# Redesigning a minibinder for a Lachnospiraceae helix-turn-helix protein

The surface covered by the binder lay mainly along a helix near the target's C-terminus, where hydrophobic and aromatic side chains sat among acidic ones, and extended onto neighboring loops. The target was a helix-turn-helix domain-containing protein from Lachnospiraceae, possibly a single domain of it, and the minibinder had 83 residues.

Target sequence: MKSFRETYESLKKGQRDATIAAKANLHKSTLSRIKNEVIPPKRDYLWSLAMALELTMDETDELFSSCGLCMASQYHLTDLEKEREDIIKECISAGKYSVVELDIRLYEAGYQPLGNKGTK

Starting binder: MFRRLRERFERFLEEPSPEAAEEFEEEIKKNGSKSQIRQLIKLLIKYFRKNREKENEEINAFFRQLFYFLFDIERYYDFEDER

A model of the two together, with the target as the first chain:
């Protein structure tokens, strides 16, 4: 089974980490810590990376699985969290990969944006 | 006070620079209320949507930075309210 680092490096297709972090609206140190397994990635970090890397749903599921997470979370998320993540999934399914536009959609629907501060 | 903050915000949007952004952010930290922050976020979203197809990426980068800065302050106020 591929590690997160192996999976991320494969999916980033030679792009620079600084470019990915900027697209994902993540601090460079946060991405470095996740990549080097200093901290476990939060779901929102993985969603932000999926958007920045312009992943398909299958590739996004691969990224979540590499961290021991399930993209189609079933029982650890509240109904509100599931509804919020449905918006994120809709963007990925439609190929709409602007993190800023997604965060505006989330904000206007009453949900917290993804952000890089580690809160939901 | 909000009229001044809104006028500074609008001037910043027309003449953005790193120095102006830093000054505006410090003003918000010092003097911004929860209600003012929410109103600024709504104005920023409106302006971003009006200008999303323009080719001025420098201005759009400042919008994105400012949006997340304002959101972080609003979230801080929401956290304080829940305590």
């Amino acid at each position: 089974m591929k590690s997160f680092r192996e999976t991320y490096e494969s999916l980033k297709k030679g792009q620079r980490d600084a470019t990915i972090a900027a697209k994902a609206n993540l601090h460079k140190s946060t991405l470095s810590r996740i990549k080097n397994e200093v901290i476990p990635p939060k779901r929102d970090y993985l969603w932000s990376l999926a958007m920045a890397l312009e992943l398909t749903m299958d590739e996004t599921d691969e990224l979540f699985s590499s961290c021991g997470l399930c993209m189609a979370s079933q029982y650890h998320l509240t109904d509100l969290e599931k509804e919020r993540e449905d918006i994120i999934k809709e963007c990925i399914s439609a190929g709409k990969y602007s993190v800023v536009e997604l965060d505006i959609r989330l904000y206007e629907a009453g949900y917290q944006p993804l952000g890089n501060k580690g809160t939901k | 006070m909000f009229r001044r903050l809104r006028e500074r915000f609008e001037r910043f949007l027309e003449e953005p620079s790193p120095e102006a952004a830093e000054e505006f952010e410090e003003e918000i930290k010092k003097n911004g209320s929860k209600s003012q922050i929410r109103q600024l976020i709504k104005l920023l979203i409106k302006y971003f949507r009006k200008n999303r197809e323009k080719e001025n990426e420098e201005i759009n980068a400042f919008f994105r930075q400012l949006f997340y800065f304002l959101f972080d302050i609003e979230r801080y106020y929401d956290f304080e309210d829940e305590r």

Binder helices 3 and 4 lay across target V100, I104 and Y107, while helix 3 formed salt bridges to target E101 and E108. All structures and binding effects here were predicted from computer models, not measured. Each mutant was built on the best design so far and compared with it, and every mutation was in the binder.

## I41Y and R75Y

Binder I41 packed against target Y107, and R75 grazed target Q112. The mutant was predicted to engage the target less tightly than the starting design. It could not be placed reliably, so neither tyrosine's contacts were known, although a ring may have been too bulky at position 41.

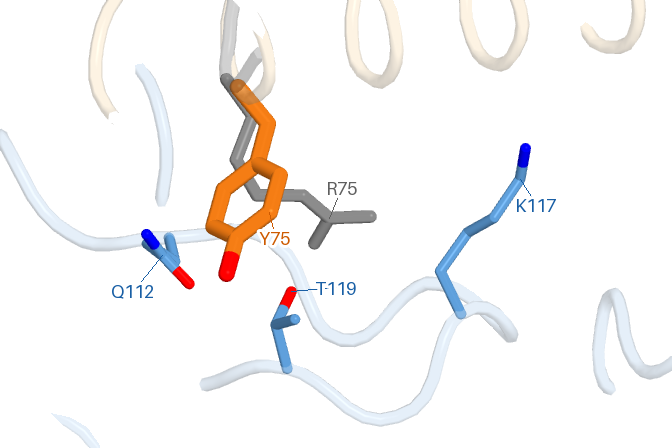
R75Y laid onto the earlier design's pose near target Q112, K117 and T119, with the old side chain gray, the new one orange and target residues blue. These views use one predicted model apiece and draw its polar contacts as dashes; the description keeps to bonds found in a majority of the models.

## I41M, E74S and R75H

Binder I41 and E74 both rested on target Y107, E74 also hydrogen-bonding to it, while R75 skimmed target Q112. Bearing these substitutions, the binder was predicted to bind with about unchanged strength. M41 kept the packing, but S74 and H75 found no lasting partners. The pose shifted and binder R49 gained a salt bridge to target E101, perhaps offsetting the losses.

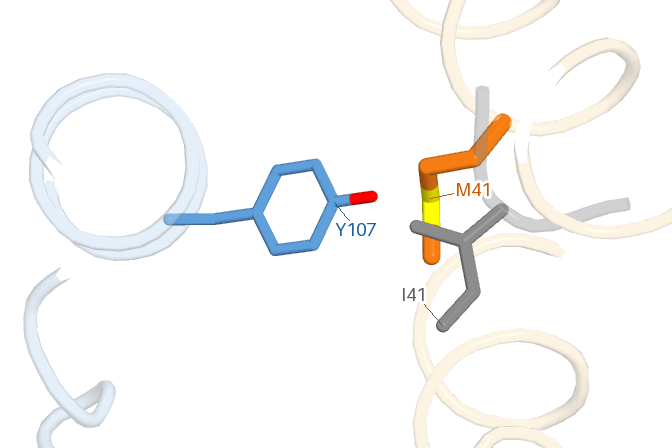
I41M beside target Y107.

## I41D, R64F and E74L

Binder I41 and E74 contacted target Y107, and R64 lay against target V100. Predicted affinity turned out lower, and the binding geometry was uncertain. Burying aspartate's charge against an aromatic ring is usually costly, but any of the three mutations could have contributed.

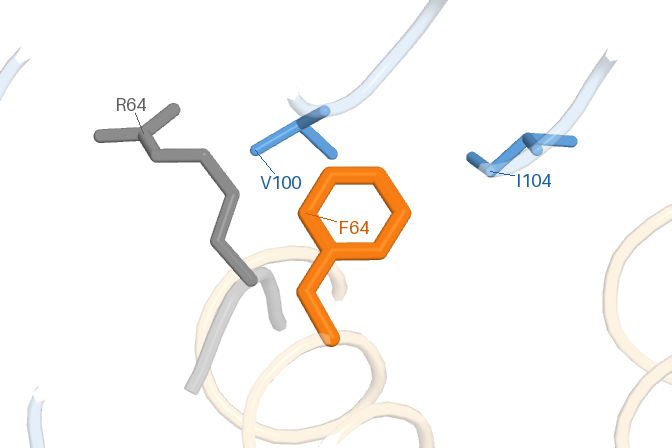
R64F near target V100 and I104.

## R38Q, I45T and R49E

Binder R38 brushed target Y107, I45 packed on target I104, Y107 and E108, and R49 paired with that same glutamate. Computed affinity decreased, with no dependable pose. Threonine probably offered too little hydrophobic surface, and E49 may have turned attraction to target E108 into repulsion.

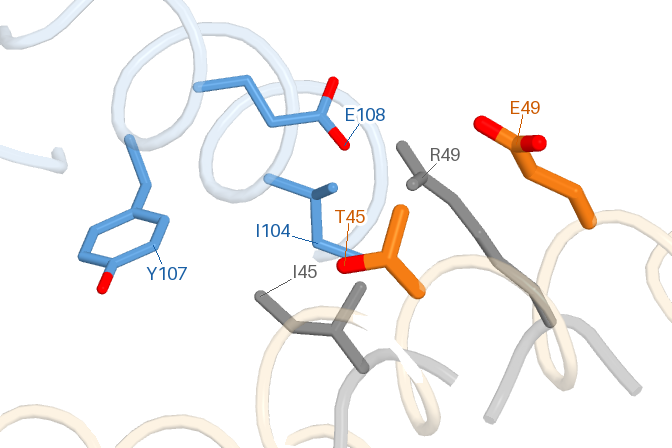
I45T and R49E facing target I104, Y107 and E108.

## E74K

Binder E74 packed on and hydrogen-bonded to target Y107. The mutant was predicted to engage the target about as tightly as the best design so far, though its placement was doubtful. This tentatively suggested that the glutamate was dispensable, and the starting design was retained.

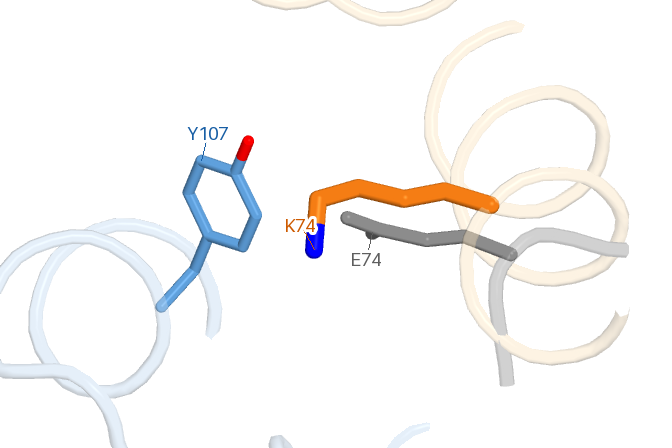
E74K beside target Y107.

## R52Y and F71S

Binder R52 formed a salt bridge with target E101, and F71 covered target Y107 and P113. With both replaced, predicted binding strength hardly changed. Y52 only grazed target S98, S71 kept just the Y107 contact, and binder F48 lost its contact with E101. Compensation may have come from binder R49, now paired with target E101, and binder F63, now against target V100 and I104.

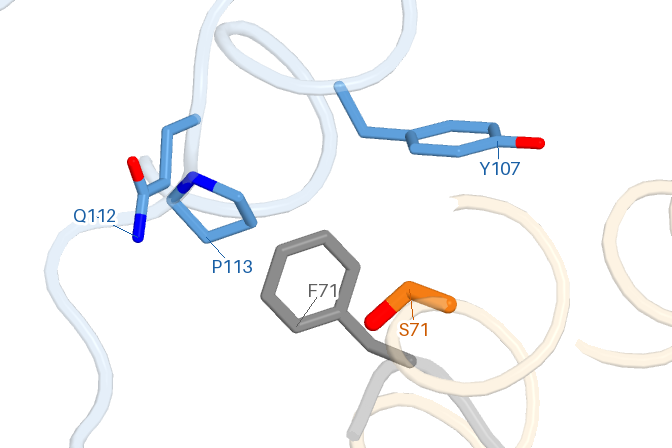
F71S near target Y107, Q112 and P113.

## I41Y and E74F

Both original side chains leaned on target Y107, with E74 adding a hydrogen bond. Modelled affinity turned out lower, and no convincing pose emerged. Both mutants containing I41Y had now scored below the start, consistent with crowding at position 41, although neither isolated it.

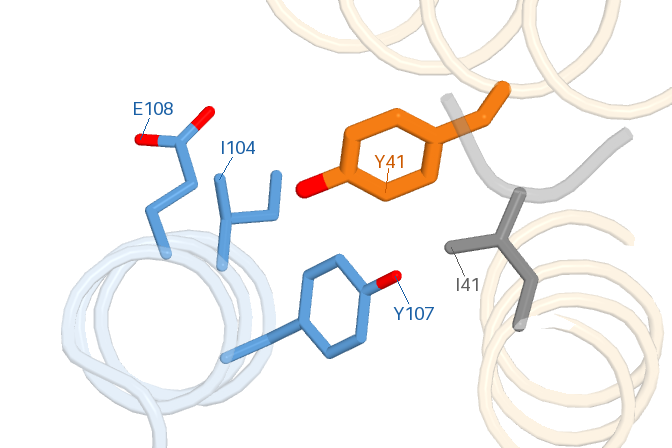
I41Y near target I104, Y107 and E108.

## R49K

Binder R49 formed a salt bridge with target E108. With lysine there, predicted affinity increased, and R49K was carried forward. K49 kept the same bridge, so the contacts did not explain the gain. As a lone mutation, however, it showed that the prediction preferred lysine to arginine here.

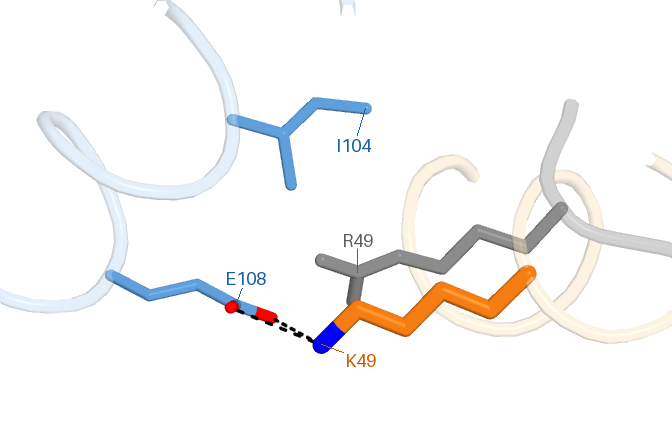
R49K near target I104 and E108.

## R64A and F71Y

Binder R64 packed on target V100, and F71 on target Y107 and P113. The mutant was predicted to engage the target more tightly than the best design so far, and both mutations were kept. A64 and Y71 preserved those contacts, and binder F67 settled against target I104. Alanine may have let helix 4 sit closer, while tyrosine added a hydroxyl without sacrificing the ring, but their contributions could not be separated.

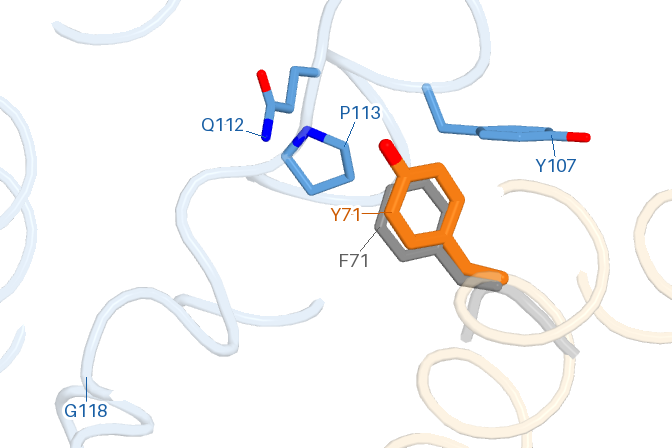
F71Y near target Y107, Q112, P113 and G118.

## Y68N and E74M

Binder Y68 spanned target N25, V100, D103 and G115, hydrogen-bonding to D103, while E74 bonded to target Y107. Bearing these substitutions, the binder was expected to bind less strongly. N68 reached only target G115, and M74 scarcely met Y107. Binder F48 gained target V100, and F67 traded target I104 for P113. Losing the hydrogen bonds without replacement may have caused the decline.

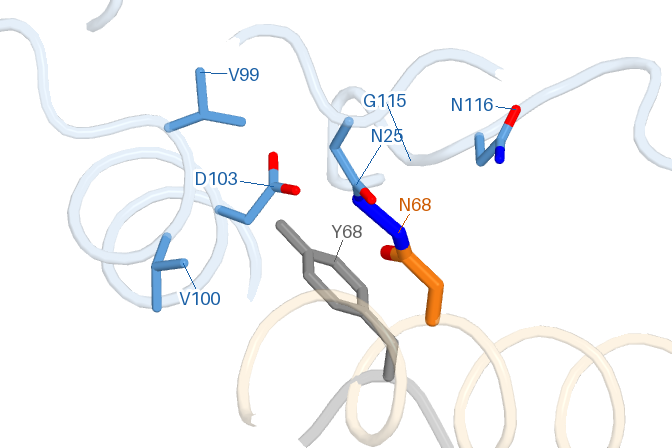
Y68N near target N25, V100, D103 and G115.

## L44F and Y68S

Binder L44 had no consistent partner, whereas Y68 touched target N25, V100, D103 and G115. Predicted affinity turned out higher, and both mutations were carried forward.

F44 packed on target V100, as did binder F48. S68 hydrogen-bonded to target N25 and the backbone of N116, also contacting G115, and binder E57 gained a salt bridge to target K23. Unlike the Y68N mutant, this one apparently replaced the tyrosine's interactions, with a ring from helix 3 covering the valine and serine meeting the polar loops. Neither mutation was tested alone.

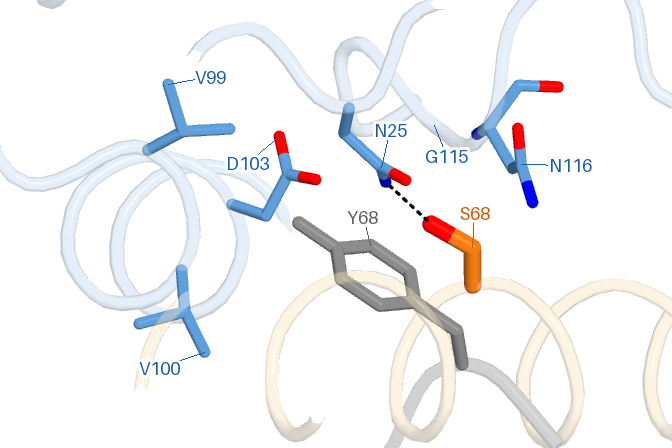
Y68S near target N25, D103, G115 and N116.

## K49I, R52M and S68F

Binder K49 and R52 paired with target E108 and E101, and S68 hydrogen-bonded to target N25 and N116. Computed affinity decreased sharply, and the binder had no trustworthy placement. All three replacements were hydrophobic, so the likely cost was leaving charged and polar target groups without partners.

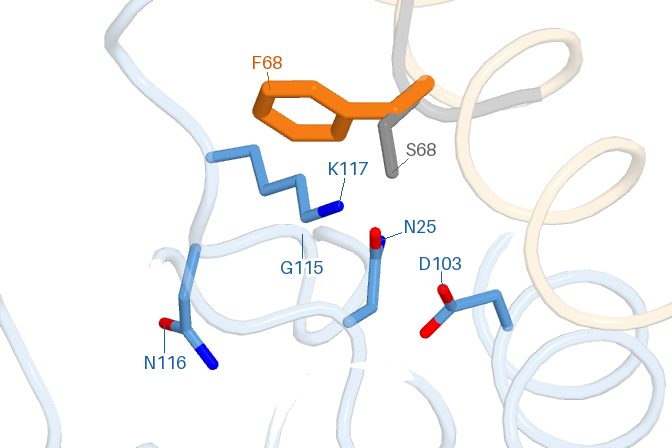
S68F near target N25, D103, G115, N116 and K117.

## F67H, Y71F and E74K

Binder F67 covered target D103, I104, Y107 and P113. Y71 lay on target Y107, Q112 and P113, and E74 bonded to Y107. The mutant was predicted to engage the target less tightly than the best design so far.

The pose shifted: H67 moved onto target N25 and V100 and hydrogen-bonded to D103, F71 touched target D103, Y107 and P113, and K74 grazed target N116. Binder E57 and A61 lost hold of target K23 and A22. The new hydrogen bond apparently did not repay the lost interactions.

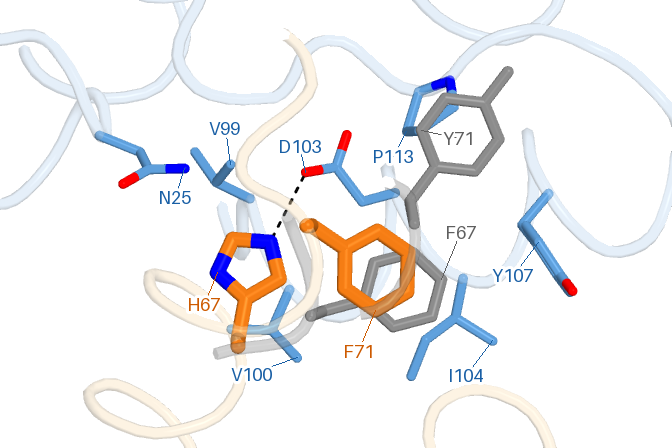
F67H and Y71F near target N25, V100, D103, I104, Y107 and P113.

## N60L

Binder N60 made only glancing contact with target V100. Bearing leucine, the binder was predicted to bind with essentially unchanged strength, and N60 stayed. L60 touched the valine just as lightly, suggesting that hydrophobicity added little without close packing.

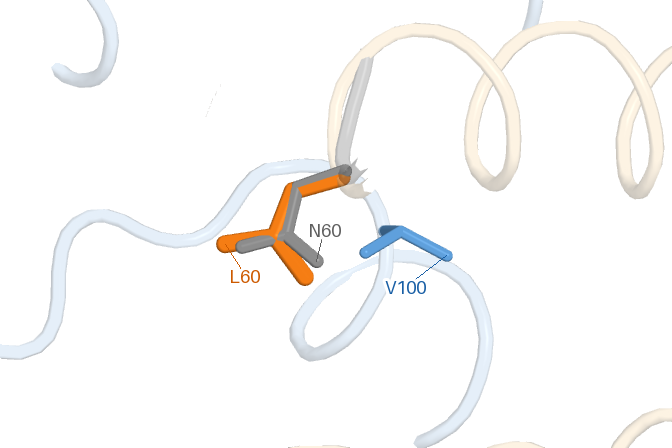
N60L near target V100.

## Q65E and D72K

Binder Q65 brushed target N25, and D72 had no regular contact. Predicted affinity turned out about the same, and neither mutation was kept. E65 formed a salt bridge with target K117 and K72 touched target T119, but binder S68 lost its bond to the target N116 backbone. Gains along the target's tail may simply have balanced that loss.

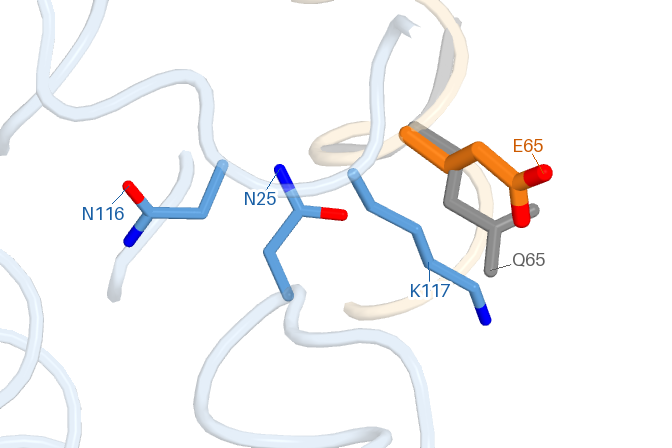
Q65E near target N25, N116 and K117.

## I45R, A61K and E74D

Binder I45 packed on target I104, Y107 and E108, A61 on target A22, and E74 hydrogen-bonded to target Y107. Modelled affinity fell steeply, and the pose was unresolved. Long, charged side chains probably fitted poorly at the packing positions 45 and 61, though the cost could not be assigned to one mutation.

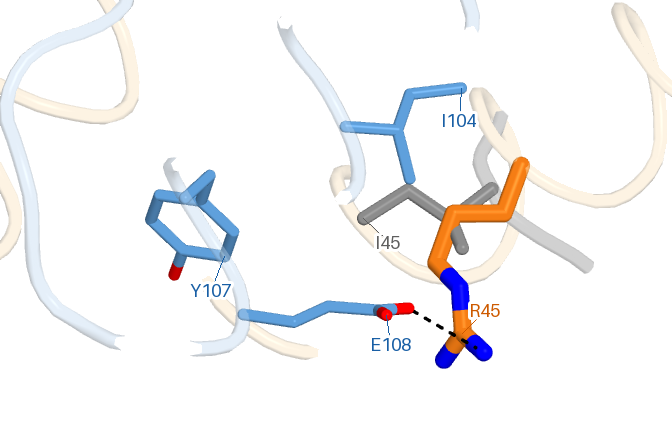
I45R facing target I104, Y107 and E108.

## I41Q, A64I and F67W

Binder I41 touched target Y107, and F67 covered target D103, I104, Y107 and P113. A64 packed on target N25 and V100, with a backbone hydrogen bond to N25. The mutant was predicted to engage the target far less tightly than the best design so far and could not be positioned with confidence. Enlarging residues 64 and 67 may have wedged the surfaces apart, while glutamine made position 41 polar.

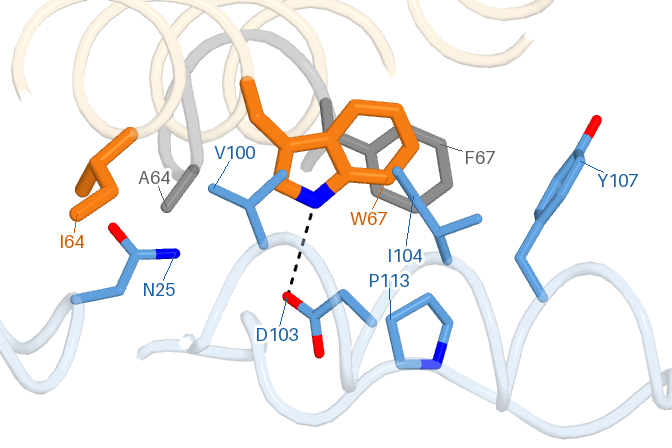
F67W and A64I near target N25, V100, D103, I104, Y107 and P113.

## A21L, R38K and F63L

Binder A21 and R38 had no persistent target contacts, and F63 only skimmed target V100. Bearing these substitutions, the binder was predicted to bind more strongly, and all three were kept. The new residues were equally peripheral. Binder N60 gained packing on target V100, while F67 and S68 lost packing on target P113 and N116, respectively. These contacts did not explain the improvement, which may have been indirect.

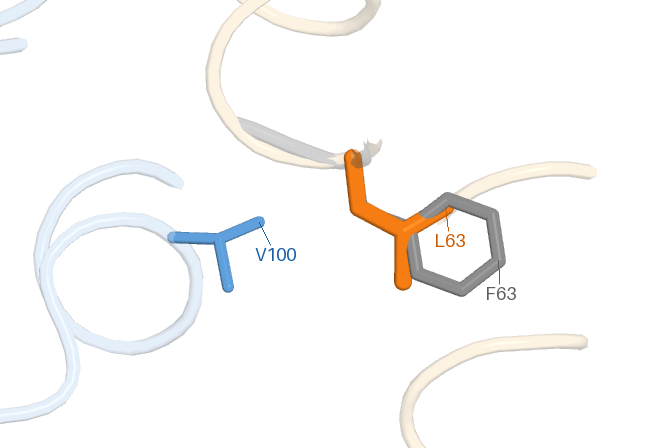
F63L near target V100.

## K29E, I41M and R52K

Binder K29 had no stable partner, I41 packed on target Y107, and R52 formed a salt bridge with target E101. Computed affinity turned out about unchanged, so the mutations were not adopted. E29 stayed out of contact, M41 and K52 kept the packing and the bridge, and binder F67 regained target P113. Similar chemistry seemed to serve equally well at positions 41 and 52.

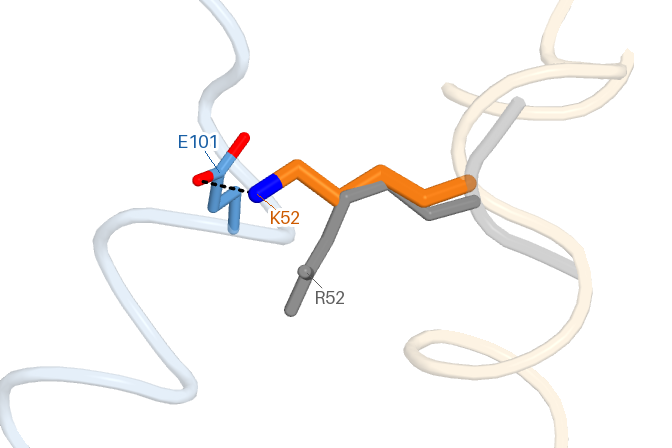
R52K beside target E101.

## The overall best design

The best design carried A21L, R38K, L44F, R49K, F63L, R64A, Y68S and F71Y. It was predicted to bind far more strongly than the start, with a confidently modelled interface.

Final binder: MFRRLRERFERFLEEPSPEALEEFEEEIKKNGSKSQIKQLIKLFIKYFKKNREKENEEINAFLAQLFSFLYDIERYYDFEDER

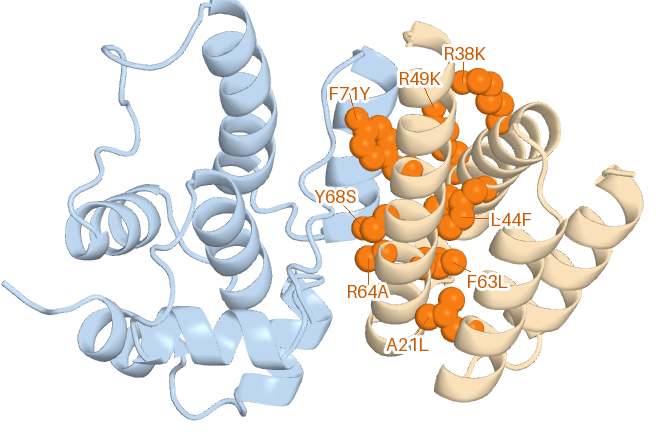
The final complex, with the target pale blue, the binder pale orange and side chains that differ from the start shown as orange spheres.

## What the target wanted from a binder

The predictions favored hydrophobic cover for target V100, I104 and Y107, supplied by binder I41, F44, I45, F48, F67 and Y71. Methionine was tolerated at binder position 41. Small binder residues suited the adjoining surface: A61 against target A22, A64 against target N25 and V100, and S68 hydrogen-bonding to N25.

Around this center, they favored complementary charges: lysine at binder position 49 for target E108, arginine or lysine at 52 for target E101, and binder E57 for target K23. Binder E74 bonded to target Y107 but appeared less critical, and extra contacts to the target's tail brought no net predicted gain.

Since most mutations came in groups, the cautions were inferences. The predictions argued against aromatic or polar residues at binder position 41, polar or charged ones at 45, bulky ones at 61 and 64, histidine or tryptophan at 67, and removing both positive charges that faced the target's glutamates.